Engineer: The target is a bacterial thiamine-binding protein domain-containing protein: MLFSLAMFPVGGGDSLVEPVSEVIDEIDRSGLPYEVTGMDTVIEGEWDEVMPVIKRAEERLRQKHDRVYMLLAVDDHKGATNRLNQAVRDVEKRLGKPVSR

The starting nanobody, numbered sequentially along its chain, is: DVQLQESGGGSVQAGGSLTLSCTASGLDVSKYRHGWYRQAPGKERELIATIRRPTYTAYKDSVQGRFIITRDNTGDNTKSTVTLQMNRLKPEDTAVYYCNTYNYSTGDETWGQGTRVTVSS

Backbone model:
């Protein structure tokens, strides 16, 4: 499964670097494959592996912030694995050259 | 409580191979991922290889294609042996290697005592 996650506190300051860094730290500790983009963090794993990690990240933010906002999208494709970079590799194969990430 | 026992460290010439082993007990393997970390002198500890259920593996780019992580369960979900096969070793691979487990449900980690690997040029 692929999980697209955007999670951050609401009503704090202008900077999201520290709260986003805390969320990414929790994901990194899990050892699940992930990629940080400008808009979200994409995580690959099974439901019972990824969802508890996301829950702890939310709880970690709520310890420091009164309100947390989260957008979560899940792509569950039967039999698919190693999907984090598959779309980029498919584009590179079609173009015959590397692309920026 | 999860208990970890590491073995297999030592000294080897560049280009050589070593096999590290980690026996884990007191865990439910469906709720844990196993990992190998390493810490070179003066550097931060880094996660280099993971294995999780059913047979998914992941590697840091610096070891991809050279290191192979495997897990053997004895048919009992409370015990496992995790192996790191290290091939084509380089002096840069010199570090203390740590076996680690991470519980997805709680976020708890358990660490082995560490085993030293020295790669001579």
């Amino acid at each position: 499964m692929l999980f697209s996650l955007a999670m951050f506190p609401v009503g704090g300051g202008d900077s999201l670097v520290e709260p986003v860094s805390e969320v990414i730290d929790e994901i990194d500790r899990s050892g699940l494959p992930y990629e940080v983009t400008g808009m979200d963090t994409v995580i690959e794993g099974e439901w019972d592996e990824v969802m508890p990690v996301i829950k702890r990240a939310e709880e970690r933010l709520r310890q420091k912030h009164d309100r947390v906002y989260m957008l979560l999208a899940v792509d569950d494709h039967k039999g698919a694995t190693n999907r984090l970079n598959q779309a980029v590799r498919d584009v590179e194969k079609r173009l015959g050259k590397p692309v920026s990430r | 409580d999860v208990q970890l026992q590491e073995s297999g460290g030592g000294s080897v010439q560049a280009g050589g191979s070593l096999t590290l082993s980690c026996t884990a007990s007191g865990l439910d393997v469906s709720k844990y991922r196993h990992g190998w970390y390493r810490q070179a002198p003066g550097k931060e500890r880094e996660l280099i290889a993971t294995i999780r259920r059913p047979t998914y593996t992941a590697y840091k780019d610096s070891v991809q294609g050279r290191f192979i992580i495997t897990r053997d369960n004895t048919g009992d979900n409370t015990k496992s042996t995790v192996t790191l096969q290290m091939n084509r070793l380089k002096p840069e691979d010199t570090a203390v290697y740590y076996c680690n487990t991470y519980n997805y449900s709680t976020g708890d980690e358990t660490w082995g005592q560490g085993t030293r690997v020295t790669v001579s040029s």

Analyst: Every effect described here comes from a computed assessment of a predicted interface, so neither structures nor outcomes are measured.

Engineer: Would Y102E, Y104H and S105D in CDR3 be a step backward? The binder's Tyr102 rests on target Arg29 and Ser30, its Tyr104 on target Leu32 and Glu49, and all three original residues hydrogen-bond to target Arg56.

Analyst: Yes, predicted binding worsens sharply, and the starting design remains the current lead. The variant cannot be placed reliably on the target. Losing both tyrosine rings may cost more than acidic groups near the target's arginines can repay.

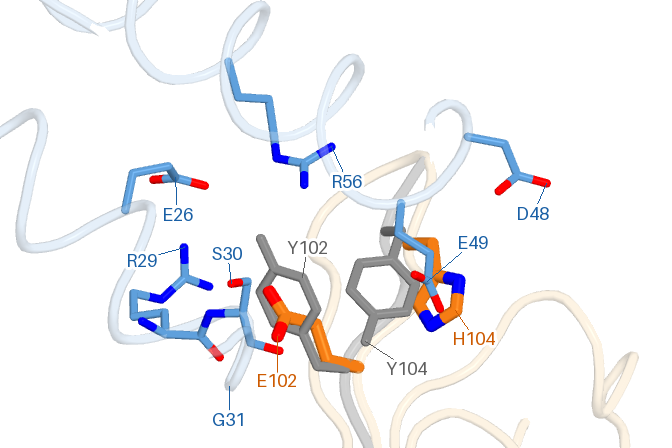
Y104H and Y102E overlaid on the earlier pose, with old side chains gray, new ones orange and target residues, including Arg29, Glu49 and Arg56, blue. The close-ups each come from a single predicted structure, whose polar contacts are dashed; only those that persist from model to model count as bonds in the text.

Engineer: Do Y56L, Y102F and T106L hurt binding? The binder's Tyr56 in CDR2 touches target Thr81, while its Tyr102 bonds to target Arg56, which its Thr106 only grazes.

Analyst: Yes, they are predicted to hurt, and the new contacts are uncertain. Phenylalanine lacks the hydroxyl that probably makes that bond, though the other mutations could contribute.

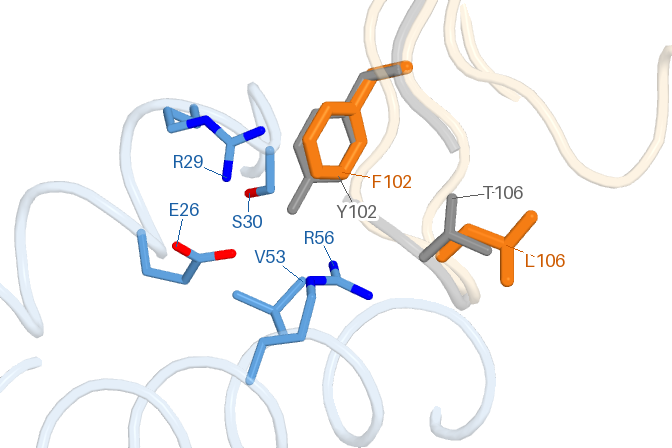
Y102F and T106L beside target Arg29, Ser30 and Arg56.

Engineer: Is R33E with T50H and Y104H a gain or a loss? The binder's Arg33 in CDR1 hydrogen-bonds to the backbone of target Arg29 and Ser30, its Thr50 brushes target Gly31, and its Tyr104 covers target Leu32.

Analyst: Seemingly a large loss in predicted binding, with no dependable pose. Glutamate cannot donate hydrogen bonds to backbone carbonyls as arginine does, which may be part of the cause.

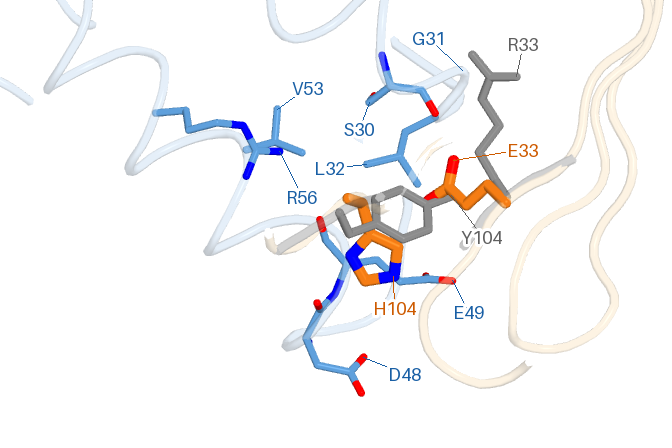
Y104H and R33E overlaid on the earlier pose, near target Ser30, Leu32 and Glu49.

Engineer: With Y102F, Y104R and G107R, would the binder hold on more firmly? Both tyrosines lie against the target, and the backbone of binder Gly107 bonds to target Arg29.

Analyst: No, much less firmly in the prediction, and its placement is unclear. Two added arginines might be repelled by target Arg29 and Arg56, and one also replaces a packing ring.

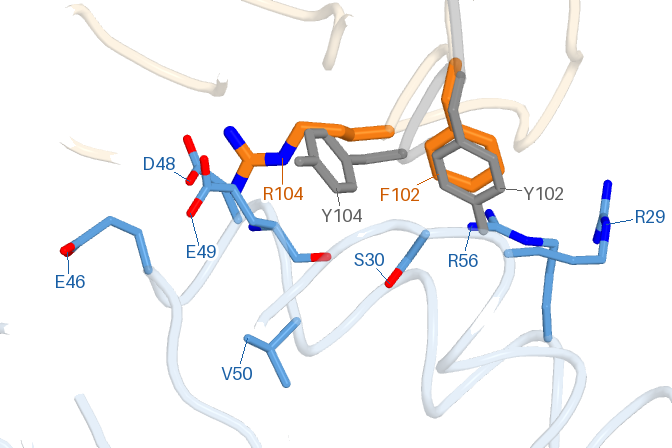
Y104R and Y102F overlaid on the earlier pose, near target Arg29, Glu49 and Arg56.

Engineer: Is the S105N, T106R and G107V variant predicted to bind more strongly? The backbones of binder Ser105 and Gly107 bond to target Arg56 and Arg29 respectively, and the threonine between them hardly reaches the target.

Analyst: No, it is predicted to bind far more weakly, without a trustworthy pose. Those bonds depend on loop shape, which valine in place of flexible glycine could distort.

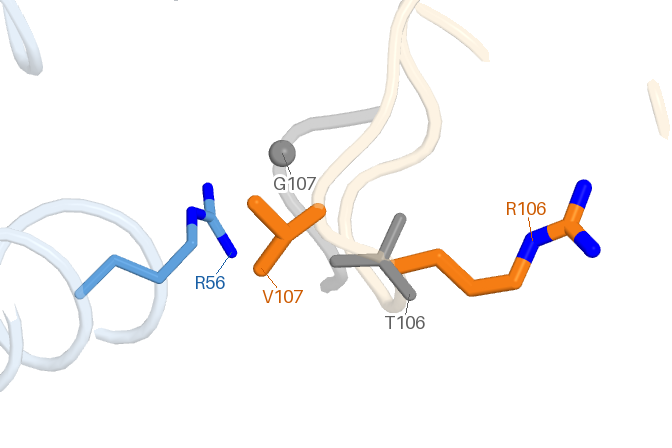
G107V and T106R overlaid on the earlier pose, beside target Arg56.

Engineer: Is the R33Y, Y104Q and E109Q variant expected to keep, gain or lose binding? The binder's Arg33 holds the target backbone, its Tyr104 meets target Leu32 and Glu49, and its Glu109 in CDR3 forms a salt bridge with target Arg29.

Analyst: It is expected to lose binding. The new contacts are unresolved, but giving up an arginine's hydrogen bonds, the ring at 104 and a charge pair together is plausibly too much.

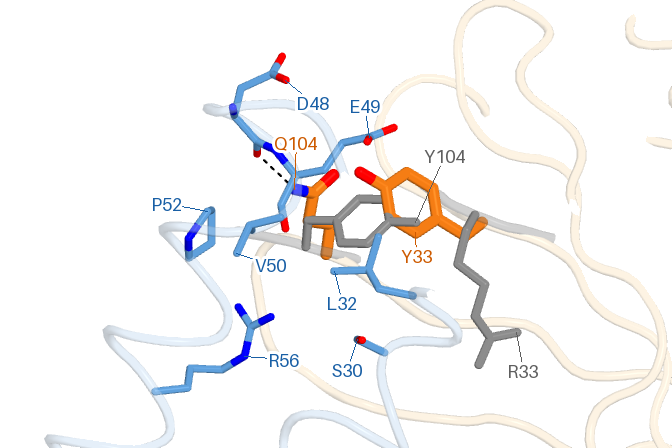
Y104Q and R33Y with target Ser30, Leu32 and Glu49.

Engineer: Would Y56I, Y104F and E109R be a step backward? They replace the binder tyrosine touching target Thr81, the one on target Leu32 and Glu49, and the glutamate paired with target Arg29.

Analyst: No, a predicted step forward, and this becomes the current lead. The binder's Phe104 keeps the packing and backbone bond, suggesting the hydroxyl is dispensable. Its Ile56 has no stable contact, and its Arg109 lies against target Arg29 despite their like charges. Elsewhere, binder Arg53 gains a salt bridge to target Glu49 and binder Tyr102 reaches target Val53, while binder Arg33 stops packing against target Ser30. Those gains may explain the result, but no single mutation can be credited.

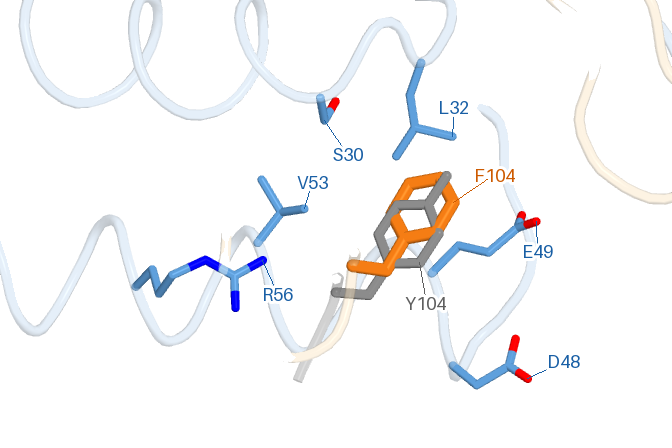
Y104F among target Leu32, Glu49 and Arg56.

Engineer: Do R52E, T106I and R109K hurt binding? The binder's Arg52 in CDR2 lies on target Leu32 and forms a salt bridge with target Glu49. Its Thr106 skims target Arg56, and its Arg109 touches target Arg29.

Analyst: Yes, predicted binding suffers badly, and no clear pose emerges. Reversing the charge at 52 probably turns attraction to target Glu49 into repulsion.

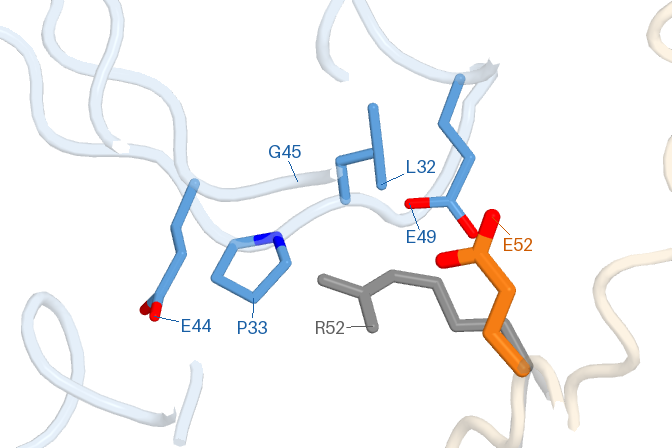
R52E overlaid on the earlier pose, near target Leu32, Glu44 and Glu49.

Engineer: Is R53K with Y102F and F104L a gain or a loss? The binder's Arg53 pairs with target Asp48 and Glu49, its Tyr102 bonds to target Arg56, and its Phe104 covers target Leu32.

Analyst: Seemingly a heavy loss, by the prediction, with the contacts left in doubt. Although the mutations are conservative, the site may need the hydroxyl at 102, a flat ring at 104, or both.

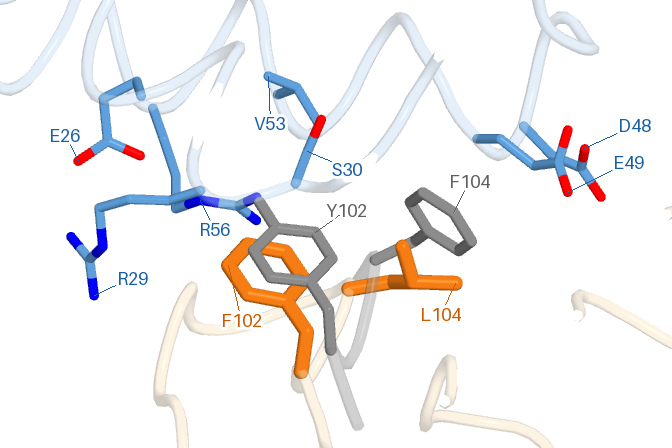
Y102F and F104L with target Arg29, Glu49, Val53 and Arg56.

Engineer: Would T50I, Y102F and F104D give a firmer hold? The binder's Thr50 scarcely meets target Gly31, whereas its two rings span target Arg29, Ser30, Val53, Leu32 and Glu49.

Analyst: No, the modelled hold is far weaker, with no settled placement. Aspartate at 104 would put a negative charge beside target Glu49 and cover target Leu32 poorly, a likely mismatch.

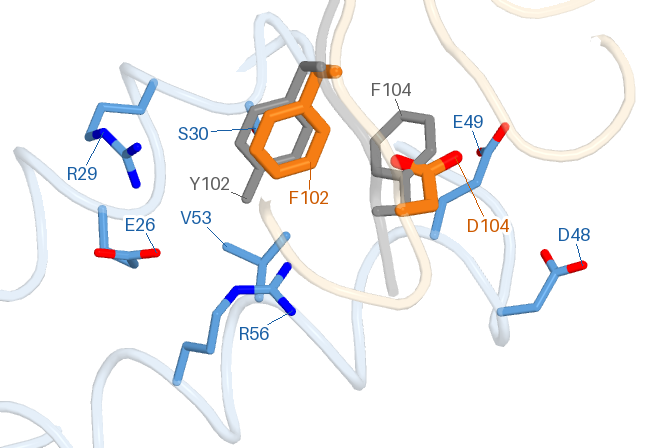
Y102F and F104D overlaid on the earlier pose, near target Asp48, Glu49 and Arg56.

Engineer: Is the R52H, F104H and T106E variant predicted to bind more strongly? The binder's Arg52 and Phe104 share target Leu32 and Glu49, and its Thr106 is just within reach of target Arg56.

Analyst: No, computed binding is much weaker, and the pose is unreliable. Histidine is mostly uncharged and more polar than phenylalanine, so it probably replaces neither the salt bridge nor the nonpolar face.

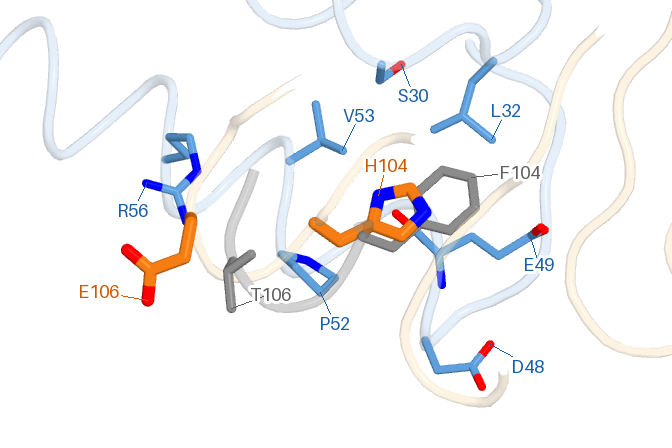
F104H and T106E with target Leu32, Glu49 and Arg56.

Engineer: Should Y102Q, S105R and R109E keep, gain or lose binding? The binder's Tyr102 and Ser105 bond to target Arg56, and its Arg109 leans on target Arg29.

Analyst: They are expected to lose a great deal, and the contacts cannot be read with confidence. The starting design accommodates glutamate at 109, so the missing ring or the added positive charge near target Arg56 seems the likelier cause.

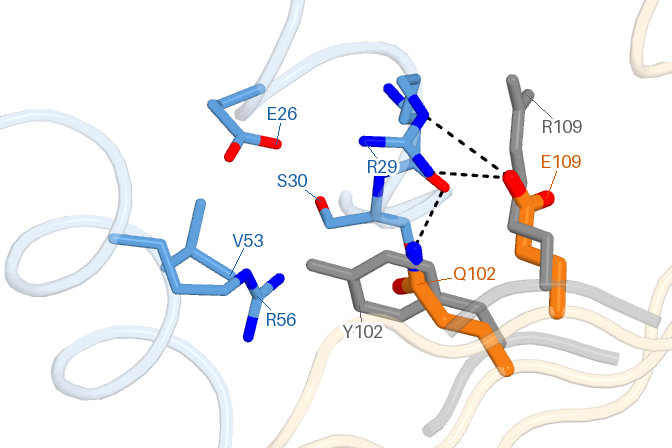
Y102Q and R109E beside target Arg29, Ser30 and Arg56.

Engineer: Would R52N, T106R and R109E set the binder back? Its Arg52 contacts target Leu32 and Glu49, its Thr106 grazes target Arg56, and its Arg109 rests on target Arg29.

Analyst: Yes, predicted binding worsens greatly. The binder's Asn52 still touches target Glu49 but loses the salt bridge and target Leu32. Its Arg106 and Glu109 only brush target Arg56 and Arg29, respectively. Binder Arg33 also loses its bond to target Arg29, and binder Tyr102 leaves target Val53. A short, neutral residue at 52 may loosen the wider interface.

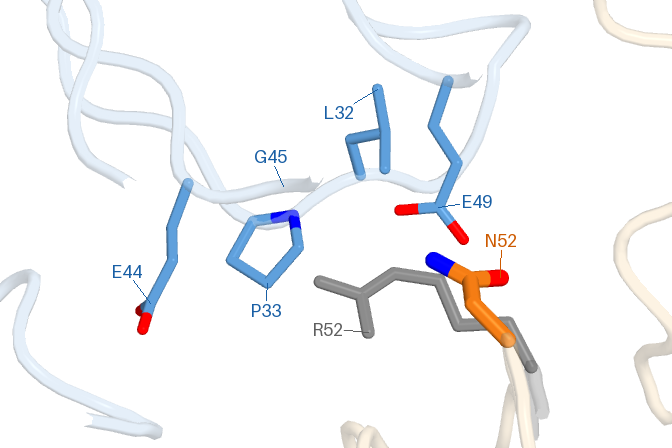
R52N near target Leu32, Pro33 and Glu49.

Engineer: Do R53K, A58N and N103S hurt binding? The binder's Arg53 engages target Glu46, Asp48 and Glu49, its Ala58 in CDR2 has no lasting contact, and its Asn103 skims target Arg56.

Analyst: No, they are predicted to help, and all three enter the current lead. The binder's Asn58 now sits against target Pro33, while its Ser103 still only skims target Arg56. Its Lys53 makes just a faint contact with target Glu49, and its Arg52 stops packing on that residue. The proline contact may contribute, but the contacts do not fully explain the gain.

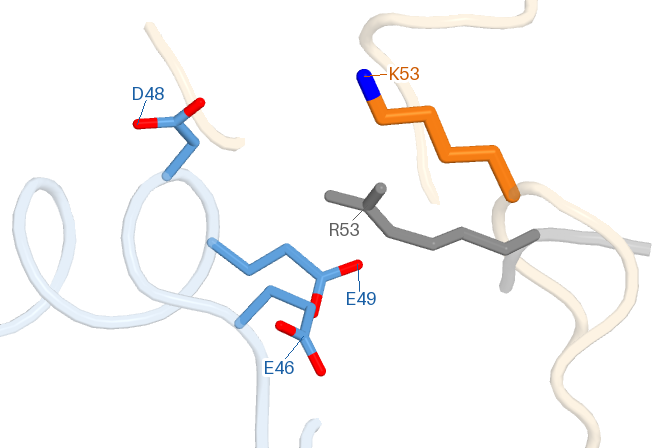
R53K beside target Glu46, Asp48 and Glu49.

Engineer: Is Y102W with F104L and R109H a gain or a loss? The binder's Tyr102 and Arg109 both lie against target Arg29, and its Phe104 against target Leu32 and Glu49.

Analyst: Seemingly a steep loss in modelled binding, with no convincing pose. Tryptophan may fit poorly in the tyrosine's place, and leucine again removes the ring at 104.

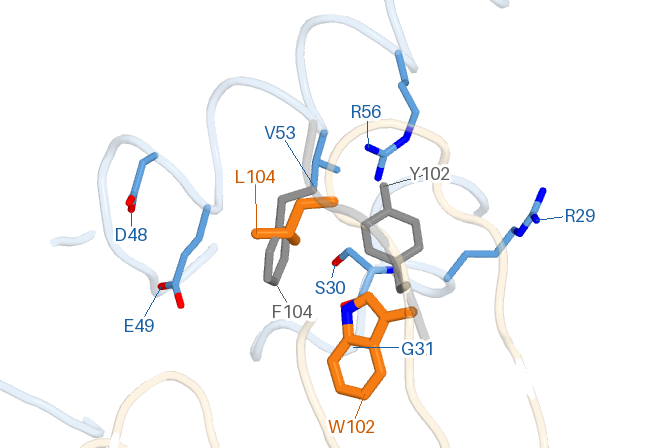
F104L and Y102W with target Arg29, Ser30, Glu49 and Arg56.

Engineer: With P54G, T55G and S105T, would the binder grip more firmly? Its Pro54 and Thr55 in CDR2 make no consistent contact, and its Ser105 backbone bonds to target Arg56.

Analyst: Yes, more firmly in the prediction, making this the current lead. The binder's Thr105 keeps the bond, and neither glycine has a steady contact. Its Arg33 now packs against target Gly31, and its Arg52 regains packing on target Glu49. A more flexible CDR2 might let those arginines settle better.

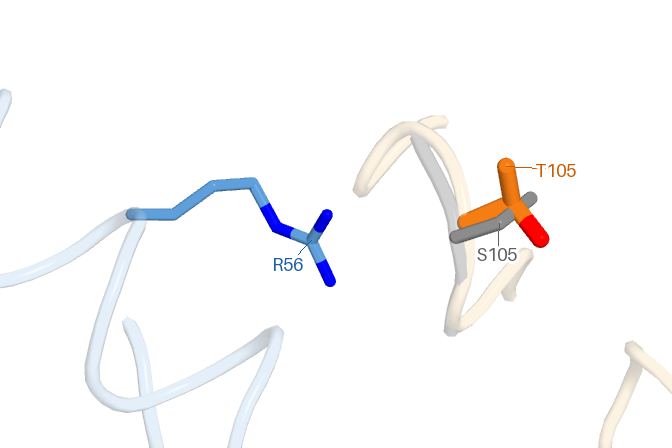
S105T beside target Arg56.

Engineer: Is the R52K, T105W and R109W variant predicted to bind more strongly? The binder's Arg52 spans target Leu32 and Glu49, its Thr105 bonds to target Arg56, and its Arg109 touches target Arg29.

Analyst: No, predicted binding is far weaker. The binder's Lys52 keeps the salt bridge but loses target Leu32, and its Arg33 leaves target Gly31. Its Trp105 adds packing on target Pro52 and its Trp109 a bond to the backbone of target Arg29, without making up the difference. Charge alone may be insufficient at 52, though the bulky tryptophans could also be responsible.

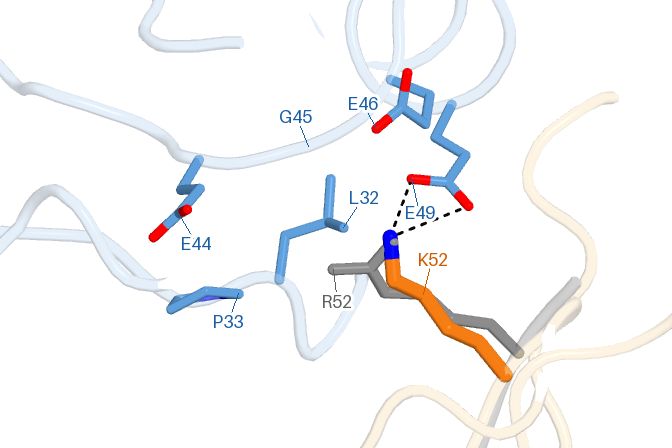
R52K near target Leu32, Pro33 and Glu49.

Engineer: Which design comes out best overall?

Analyst: The current lead, carrying R53K, P54G, T55G, Y56I, A58N, N103S, Y104F, S105T and E109R. It is predicted to bind far better than the start, with a confidently modelled interface. Its sequence is: DVQLQESGGGSVQAGGSLTLSCTASGLDVSKYRHGWYRQAPGKERELIATIRKGGITNYKDSVQGRFIITRDNTGDNTKSTVTLQMNRLKPEDTAVYYCNTYSFTTGDRTWGQGTRVTVSS

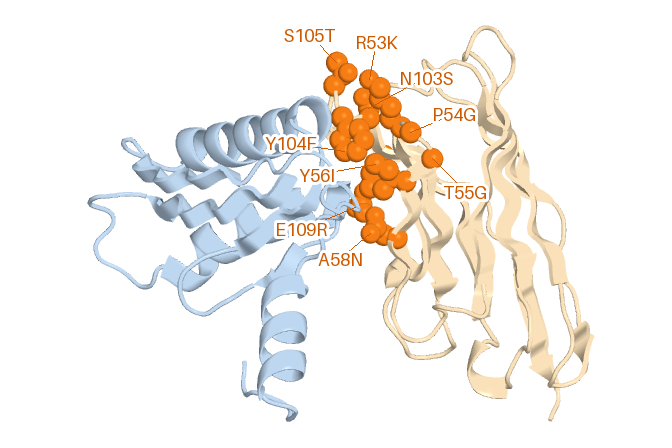
The final complex, with the target pale blue, the binder pale orange and side chains that differ from the start as orange spheres.

Engineer: What does this target want from a binder?

Analyst: The predictions favor two aromatic rings in CDR3: tyrosine at 102, lying on target Arg29, Ser30 and Val53 and bonding to target Arg56, and phenylalanine at 104, over target Leu32 and Glu49. They also favor two binder arginines, Arg33 for hydrogen bonds to the target backbone and Arg52 for both packing on target Leu32 and pairing with target Glu49.

Around that core, the final model pairs binder Lys53 with target Asp48 and sets binder Asn58 against target Pro33. Small binder residues at 105 and 107 offer their backbones to target Arg56 and Arg29, and a salt bridge from 109 appears unnecessary.

Because the mutations come in groups, each preference is an inference. With that caution, the predictions favor leaving binder Arg33, Arg52 and Tyr102 alone, and avoiding polar or aliphatic residues at 104 and bulky ones at 105 and 107.